# A minibinder against ribosome-binding factor A

A histidine on a β-strand, able both to hydrogen-bond and to pack against carbon, marked this site on ribosome-binding factor A from Desulfurobacteriaceae. An 85-residue helical minibinder was varied against it. Every structure and binding outcome described here came from computation, not experiment.

Target sequence: MRERRRERLKSLLIRELSDILRIEIDLPDNAFVTIHDVHLSKDGSKVTVFISALKKEDAIKAVEILNKATGYIHHILGKRLKLKVVPRPEFVISPGDLL

Starting binder: NEEEVRRRLREVREYMRRLRRLRKRAKTEESKAVIDVLLKFLDALESLANHPEEGEEFLEYVEKYGGAFVMILESIEREVERENQ

A model of the two together, with the target as the first chain:
């Protein structure tokens, strides 16, 4: 259960969450919301998702929308992944996006 | 190292208090939204620092985002000041 496995899981989470955000969430105007990075907690129960967008207003709105939809996203993530513990997402802005 | 983590965590908590005070003075929903996302970002960093084995990752995120965070904080402080004039 080493760094390599965690790195693969992080990559998988980025891919699956990106797909969920694009397909299942009504984000404003194709703001080009992307996942910049993720941090997976040690027990795998939480994933902090760093959000970027083309414009700072869009990044702010995306974070607000996504954090209100955490339960829905967590449910979809659980259906897509075959993990014993499905991480619950928390969405934060990448601060550089606000400049 | 744990000493640097502790120092940076104190800084994070000071920024959180500063932002909470600023939020009380904000007059527009736009300014409140900026302050709220900054607080959520700091909340996530604080969570990392509260787990000893996450200390190096915490320091990495502080280094990666700290400069941008401070610039944005100063920008929103100027905006809230303008709103109150």
């Amino acid at each position: 259960m080493r760094e390599r496995r965690r790195e693969r899981l992080k990559s998988l989470l980025i891919r699956e969450l990106s797909d969920i955000l694009r397909i299942e969430i009504d984000l404003p105007d194709n703001a080009f919301v992307t996942i910049h990075d993720v941090h997976l907690s040690k027990d795998g129960s939480k994933v902090t998702v760093f959000i970027s967008a083309l414009k700072k207003e869009d990044a702010i709105k995306a974070v607000e929308i996504l954090n209100k939809a955490t339960g829905y996203i967590h449910h979809i993530l659980g259906k897509r992944l075959k993990l014993k513990v499905v991480p619950r997402p928390e969405f934060v802005i990448s601060p550089g996006d606000l400049l | 190292n744990e000493e640097e983590v502790r120092r940076r965590l104190r800084e994070v908590r000071e920024y959180m208090r500063r932002l909470r005070r600023l939020r009380k003075r904000a007059k527009t929903e736009e300014s409140k939204a900026v302050i709220d996302v900054l607080l959520k970002f700091l909340d996530a960093l604080e969570s990392l620092a509260n787990h000893p084995e996450e200390g190096e990752e915490f320091l990495e995120y502080v280094e990666k985002y700290g400069g941008a965070f401070v610039m944005i904080l100063e920008s929103i402080e100027r905006e809230v000041e303008r709103e109150n004039q």

That histidine, target H39, met binder L48 from helix 2 and E54, E57 and Y61 from helix 3. Binder F41 and Y65 covered target F50 and P95, while binder V37, L38, M71 and I72 lay along a hydrophobic patch of target I60, I93, L98 and L99. Each step was made from, and compared with, the best design up to that point, called the reference.

## Helix 2 and its neighbours

In step 1, the variant with A33E, L38F and E54K showed a large loss in predicted affinity. Binder A33 had grazed target I60 and E64, L38 had rested on target L98, and E54 had hydrogen-bonded to target H39. The variant could not be placed reliably. An acid near target E64, extra bulk against L98 or the charge reversal beside H39 could each have contributed. The starting design remained the reference.

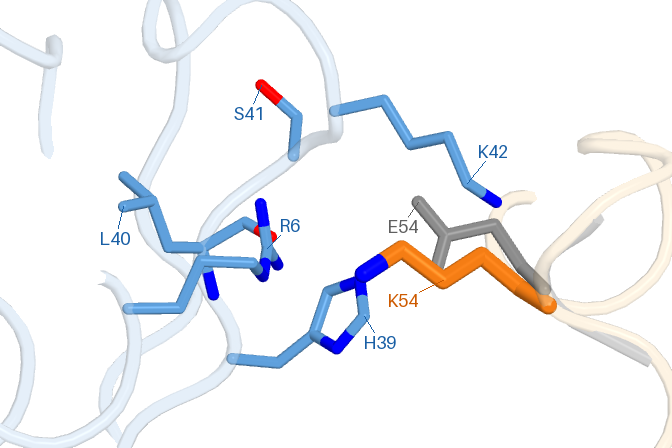
Binder E54K, laid onto the reference pose near target R6, H39 and K42, with the old side chain gray, the new one orange and target residues blue. Dashes in these pictures mark polar contacts in a single prediction; a bond that most other predictions lack is treated as absent in the text.

Step 2, V37K with L38V, greatly destabilized the modelled complex and was discarded. Binder V37 had sat against target I60 and I93, and L38 against target L98. No dependable pose emerged, perhaps because one mutation brought charge to a nonpolar patch while the other shortened a side chain covering it.

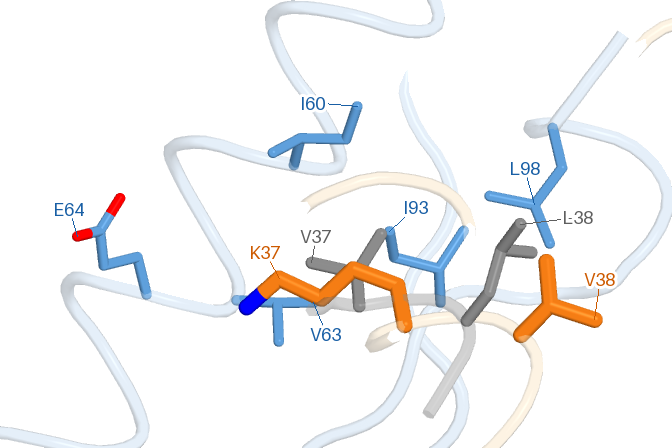
Binder V37K and L38V beside target I60, I93 and L98.

In step 3, V37R alone sharply reduced predicted binding and was not kept. Valine's packing against target I60 and I93 gave way to an uncertain arrangement. This single mutation suggested that a long, positively charged side chain suited the position poorly, since charged groups are costly to strip of water.

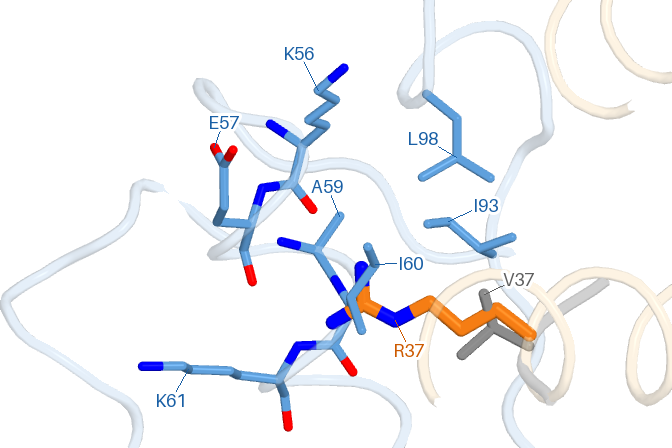
Binder V37R, laid onto the reference pose near target K56, I60, I93 and L98.

The step 4 variant, carrying A44Y, L48M and E54Q, was predicted to bind far less strongly than the reference. Binder A44 had lightly touched target T48, E90 and V92, while L48 and E54 had both engaged target H39. Tyrosine may have been too large for alanine's space, but without a trustworthy pose this could not be separated from the changes around H39. All three were dropped.

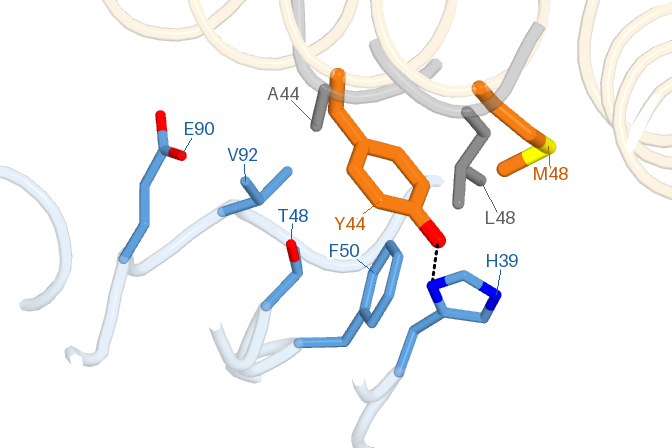
Binder A44Y and L48M with target H39, T48, F50, E90 and V92.

## Helix 3, the target's sheet and the rim

For predicted binding, Y65R in step 5 was strongly detrimental, so the tyrosine stayed. Binder Y65 had hydrogen-bonded to target H36 and lain against F50, S94 and P95; the variant had no well-defined placement. Arginine can donate hydrogen bonds, but it probably made a poor substitute for an aromatic ring on this largely nonpolar surface.

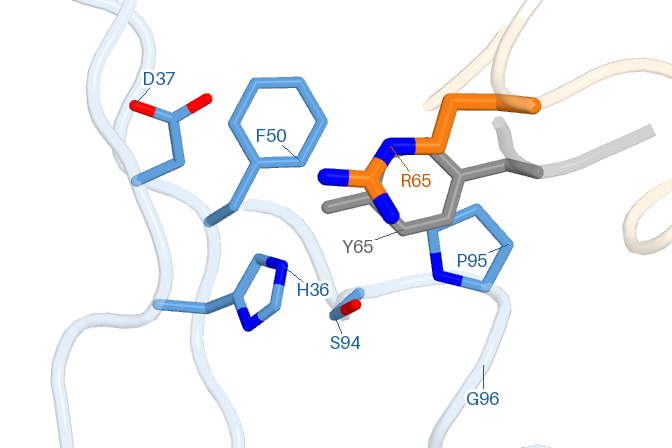
Binder Y65R facing target H36, F50, S94 and P95.

With A33K and E53L, the binder of step 6 was expected to bind less avidly than the reference, which was retained. Binder A33 had been at the fringe of target I60 and E64, and the loop residue E53 had leaned on target K42. A lysine might have paired with E64, whereas the leucine removed an acid beside K42, but the model was too uncertain to show either effect.

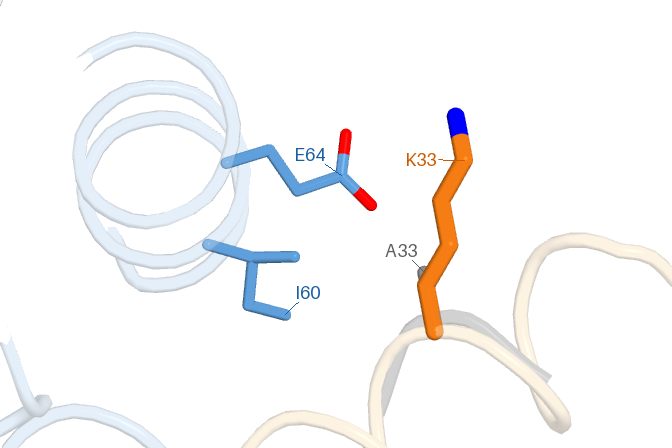
Binder A33K near target I60 and E64.

In step 7, L48I with Y61L gave a large gain in predicted affinity and became the reference. Binder I48 packed against target H39 as leucine had. Binder L61 kept tyrosine's contact with target F50 but gave up its packing on H39 and its hydrogen bond to D37.

The surroundings also shifted. Binder K64 formed a salt bridge with target D37, binder E57 formed one with target R6, and binder E54 reached target S41, although binder Y65 lost its hydrogen bond to target H36. The smaller residue at 61 may have let helix 3 settle differently, but neither mutation was tested alone.

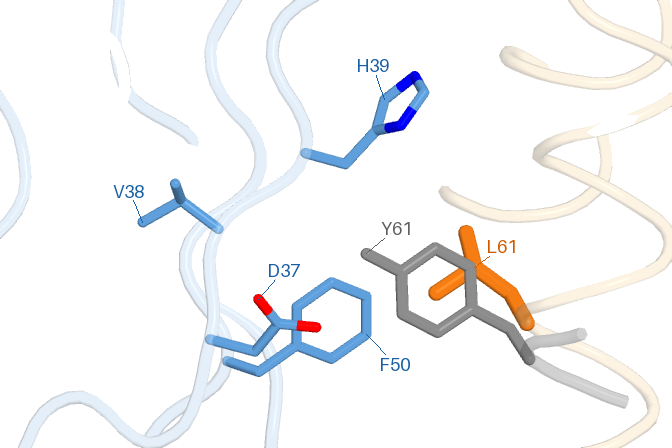
Binder Y61L over target D37, H39 and F50.

Step 8 combined L38V, E57L and Y65L, which severely destabilized the computed complex and were set aside. In the reference, binder L38 had no persistent partner, but E57 formed salt bridges with target R6 and K42 and a hydrogen bond with H39, and Y65 covered target H36, F50, S94 and P95. The variant found no convincing pose. Leucine could supply neither the acid's charge nor the ring's broad face, and either loss might have mattered.

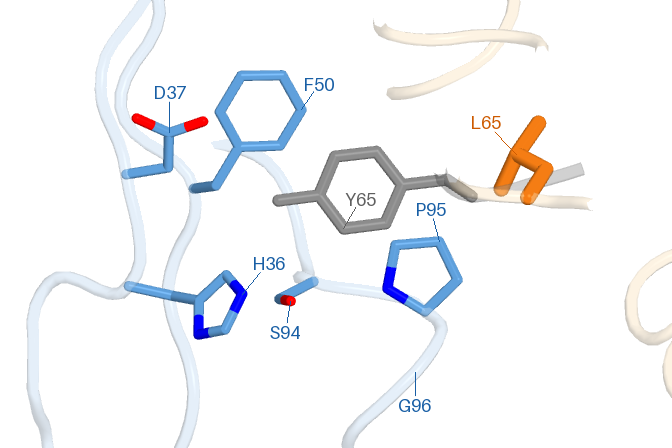
Binder Y65L, laid onto the reference pose by target H36, F50, S94 and P95.

## Around target I60 and H39

In step 9, V37H boosted predicted binding and was carried forward. Binder H37 kept valine's contacts with target I60 and I93, extended to V63, E64 and L98, and hydrogen-bonded to E64. Elsewhere, binder E30 paired with target K56, binder A33 settled against target I60, and binder Y65 regained its hydrogen bond to target H36. Unlike lysine or arginine, histidine is compact and mostly neutral, which may have let it cover the nonpolar patch while bonding at its edge.

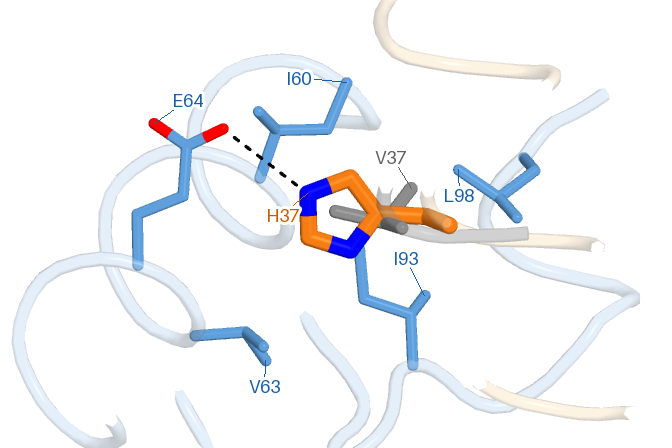
Binder V37H among target I60, V63, E64, I93 and L98.

The I48V variant of step 10 was computed to bind less strongly than the reference, so I48 stayed. Both side chains touched target H39, and the contacts did not explain the difference. Valine, shorter by a carbon, may have fitted less snugly.

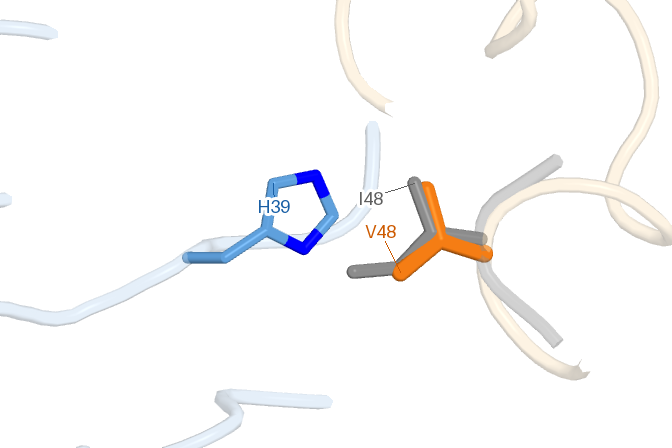
Binder I48V against target H39.

In step 11, H37I with S75W was highly detrimental to predicted binding and was rejected. Isoleucine could not reproduce the hydrogen bond from binder H37 to target E64, and tryptophan added great bulk where binder S75 had only skimmed target L99. The variant's placement was unresolved, as was each mutation's share of the loss.

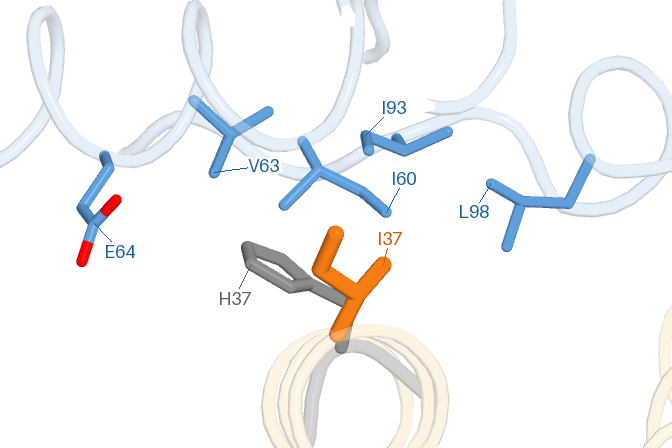
Binder H37I with target I60, V63, E64, I93 and L98.

With E57Q in step 12, the binder was expected to bind far less avidly than the reference, and the glutamate was kept. Binder Q57 still packed against and hydrogen-bonded to target H39, but the salt bridge to target R6 vanished. Farther away, binder E30 lost both its salt bridge to target K56 and its proximity to the like-charged target E57. Because glutamine nearly matches glutamate in shape, the result pointed to the value of negative charge at binder position 57.

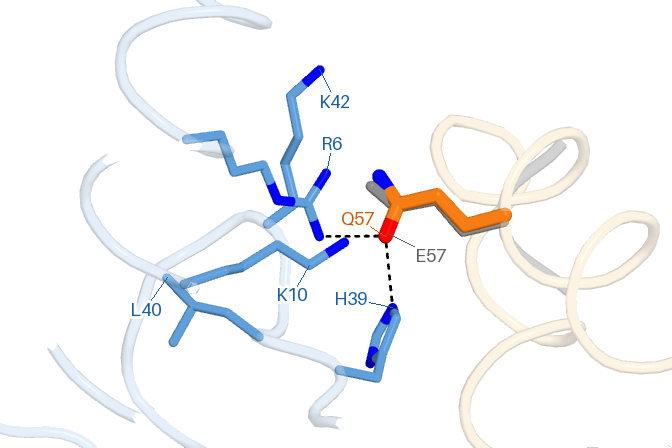
Binder E57Q near target R6, K10, H39 and K42.

## Target F50, P95 and their flanks

In step 13, the variant with I48H and Y65M showed a large loss in computed affinity, leaving the reference unchanged. Binder I48 had rested on target H39, while Y65 had bonded to target H36 and covered F50 and P95. No reliable complex was obtained. A polar ring at 48, the loss of the aromatic ring and hydroxyl at 65, or both could have been responsible.

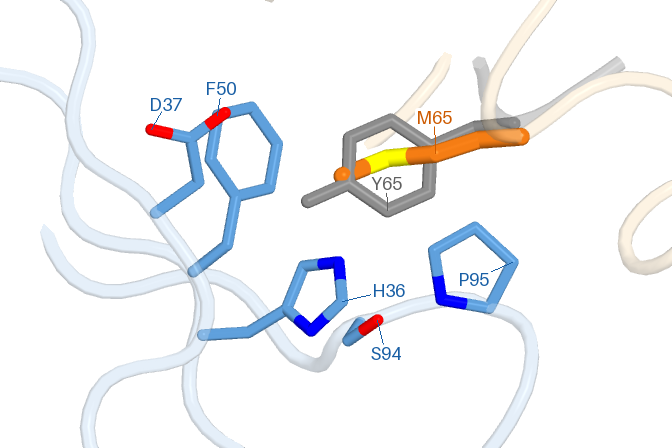
Binder Y65M beside target H36, F50 and P95.

Step 14, F41R with A44S, strongly destabilized the predicted complex and was not adopted. Binder F41 had lain against target F50 and P95, whereas A44 had only brushed target T48 and V92. Putting a charge into the nonpolar centre was a plausible cause, though the pose was uncertain and the serine was not tested separately.

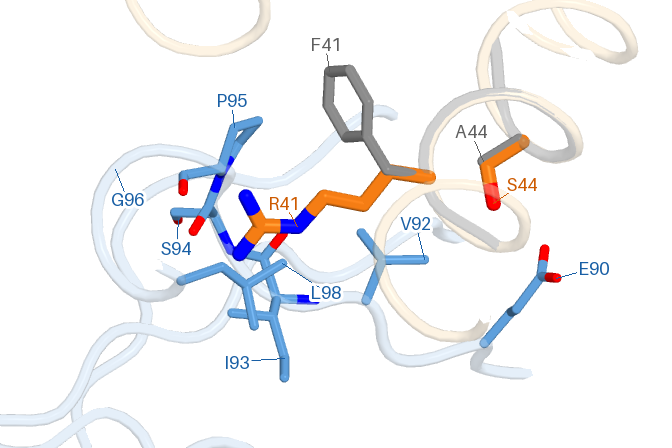
Binder F41R and A44S, laid onto the reference pose near target E90, V92, P95 and L98.

In step 15, H37A, E57D and I72A together boosted predicted binding and gave a new reference. Binder D57 preserved the interactions with target R6 and H39 and added a salt bridge to K42. Binder A37 and A72 each touched only target L98, giving up histidine's wider network and isoleucine's contacts with target P95 and L99. Binder V34 gained target L98, while binder E30 and E53 lost target K56 and K42, respectively. The shorter acid or a closer fit may have outweighed the lost packing, but no single mutation could be credited.

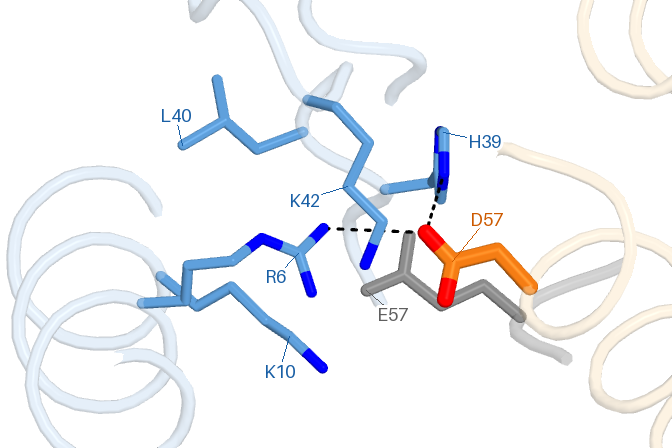
Binder E57D among target R6, K10, H39 and K42.

The step 16 variant, L38M with Y65I, was predicted to bind less strongly than the reference and was not kept. Binder M38 still met target L98, but I65 held only target P95, losing tyrosine's contacts with H36 and F50. Binder A33 also parted from target I60, and binder V34 and A37 from target L98. Thinner packing along both helices probably contributed.

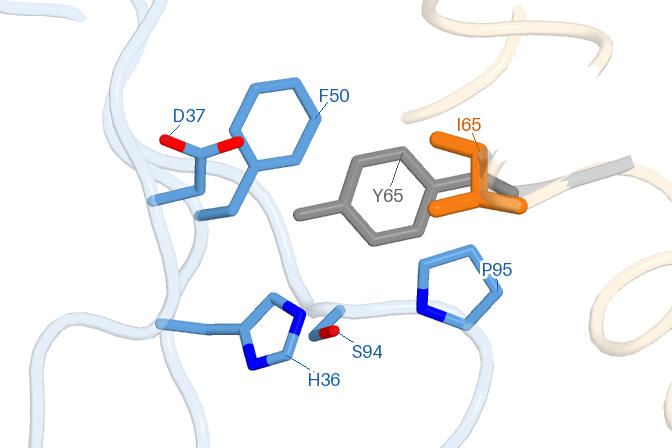
Binder Y65I with target H36, F50 and P95.

## The whole interface

The best design came from step 15 and ranked far above the start in predicted binding. Relative to the starting binder, it carried V37A, L48I, E57D, Y61L and I72A.

Final binder: NEEEVRRRLREVREYMRRLRRLRKRAKTEESKAVIDALLKFLDALESIANHPEEGEDFLELVEKYGGAFVMALESIEREVERENQ

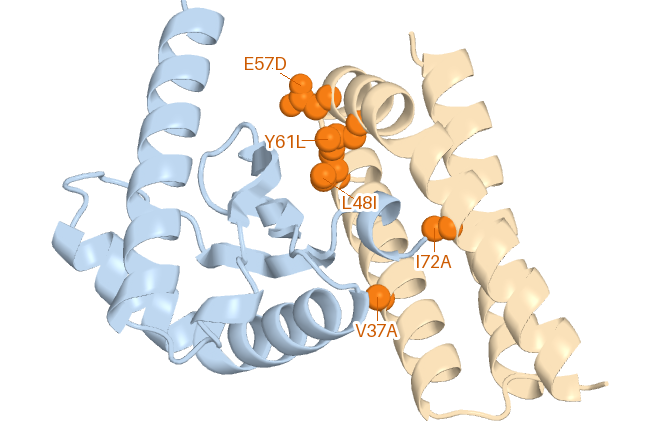
The final complex, with the target pale blue, the binder pale orange and side chains that differ from the start as orange spheres.

Around target H39, the predictions favored an acid at binder position 57, within reach of target R6 and K42. They preferred isoleucine to valine at 48, and the pair I48 and L61 to the original leucine and tyrosine. Binder E54 bonded to target H39, while binder K64 and K40 paired with target D37 and E90.

Over target F50 and P95, the favored designs kept the aromatic binder residues F41 and Y65, with the more direct evidence for Y65, which also bonded to target H36. Toward target I60 and L98, they kept binder L38 and accepted histidine at 37, or alanine when accompanied by D57 and A72.

The clearest things to avoid, by these predictions, were arginine at binder position 37 or 65 and loss of the charge at 57. Bulky residues at 44 or 75, and positive charge at 41 or 54, were also suspect, though they appeared only alongside other mutations.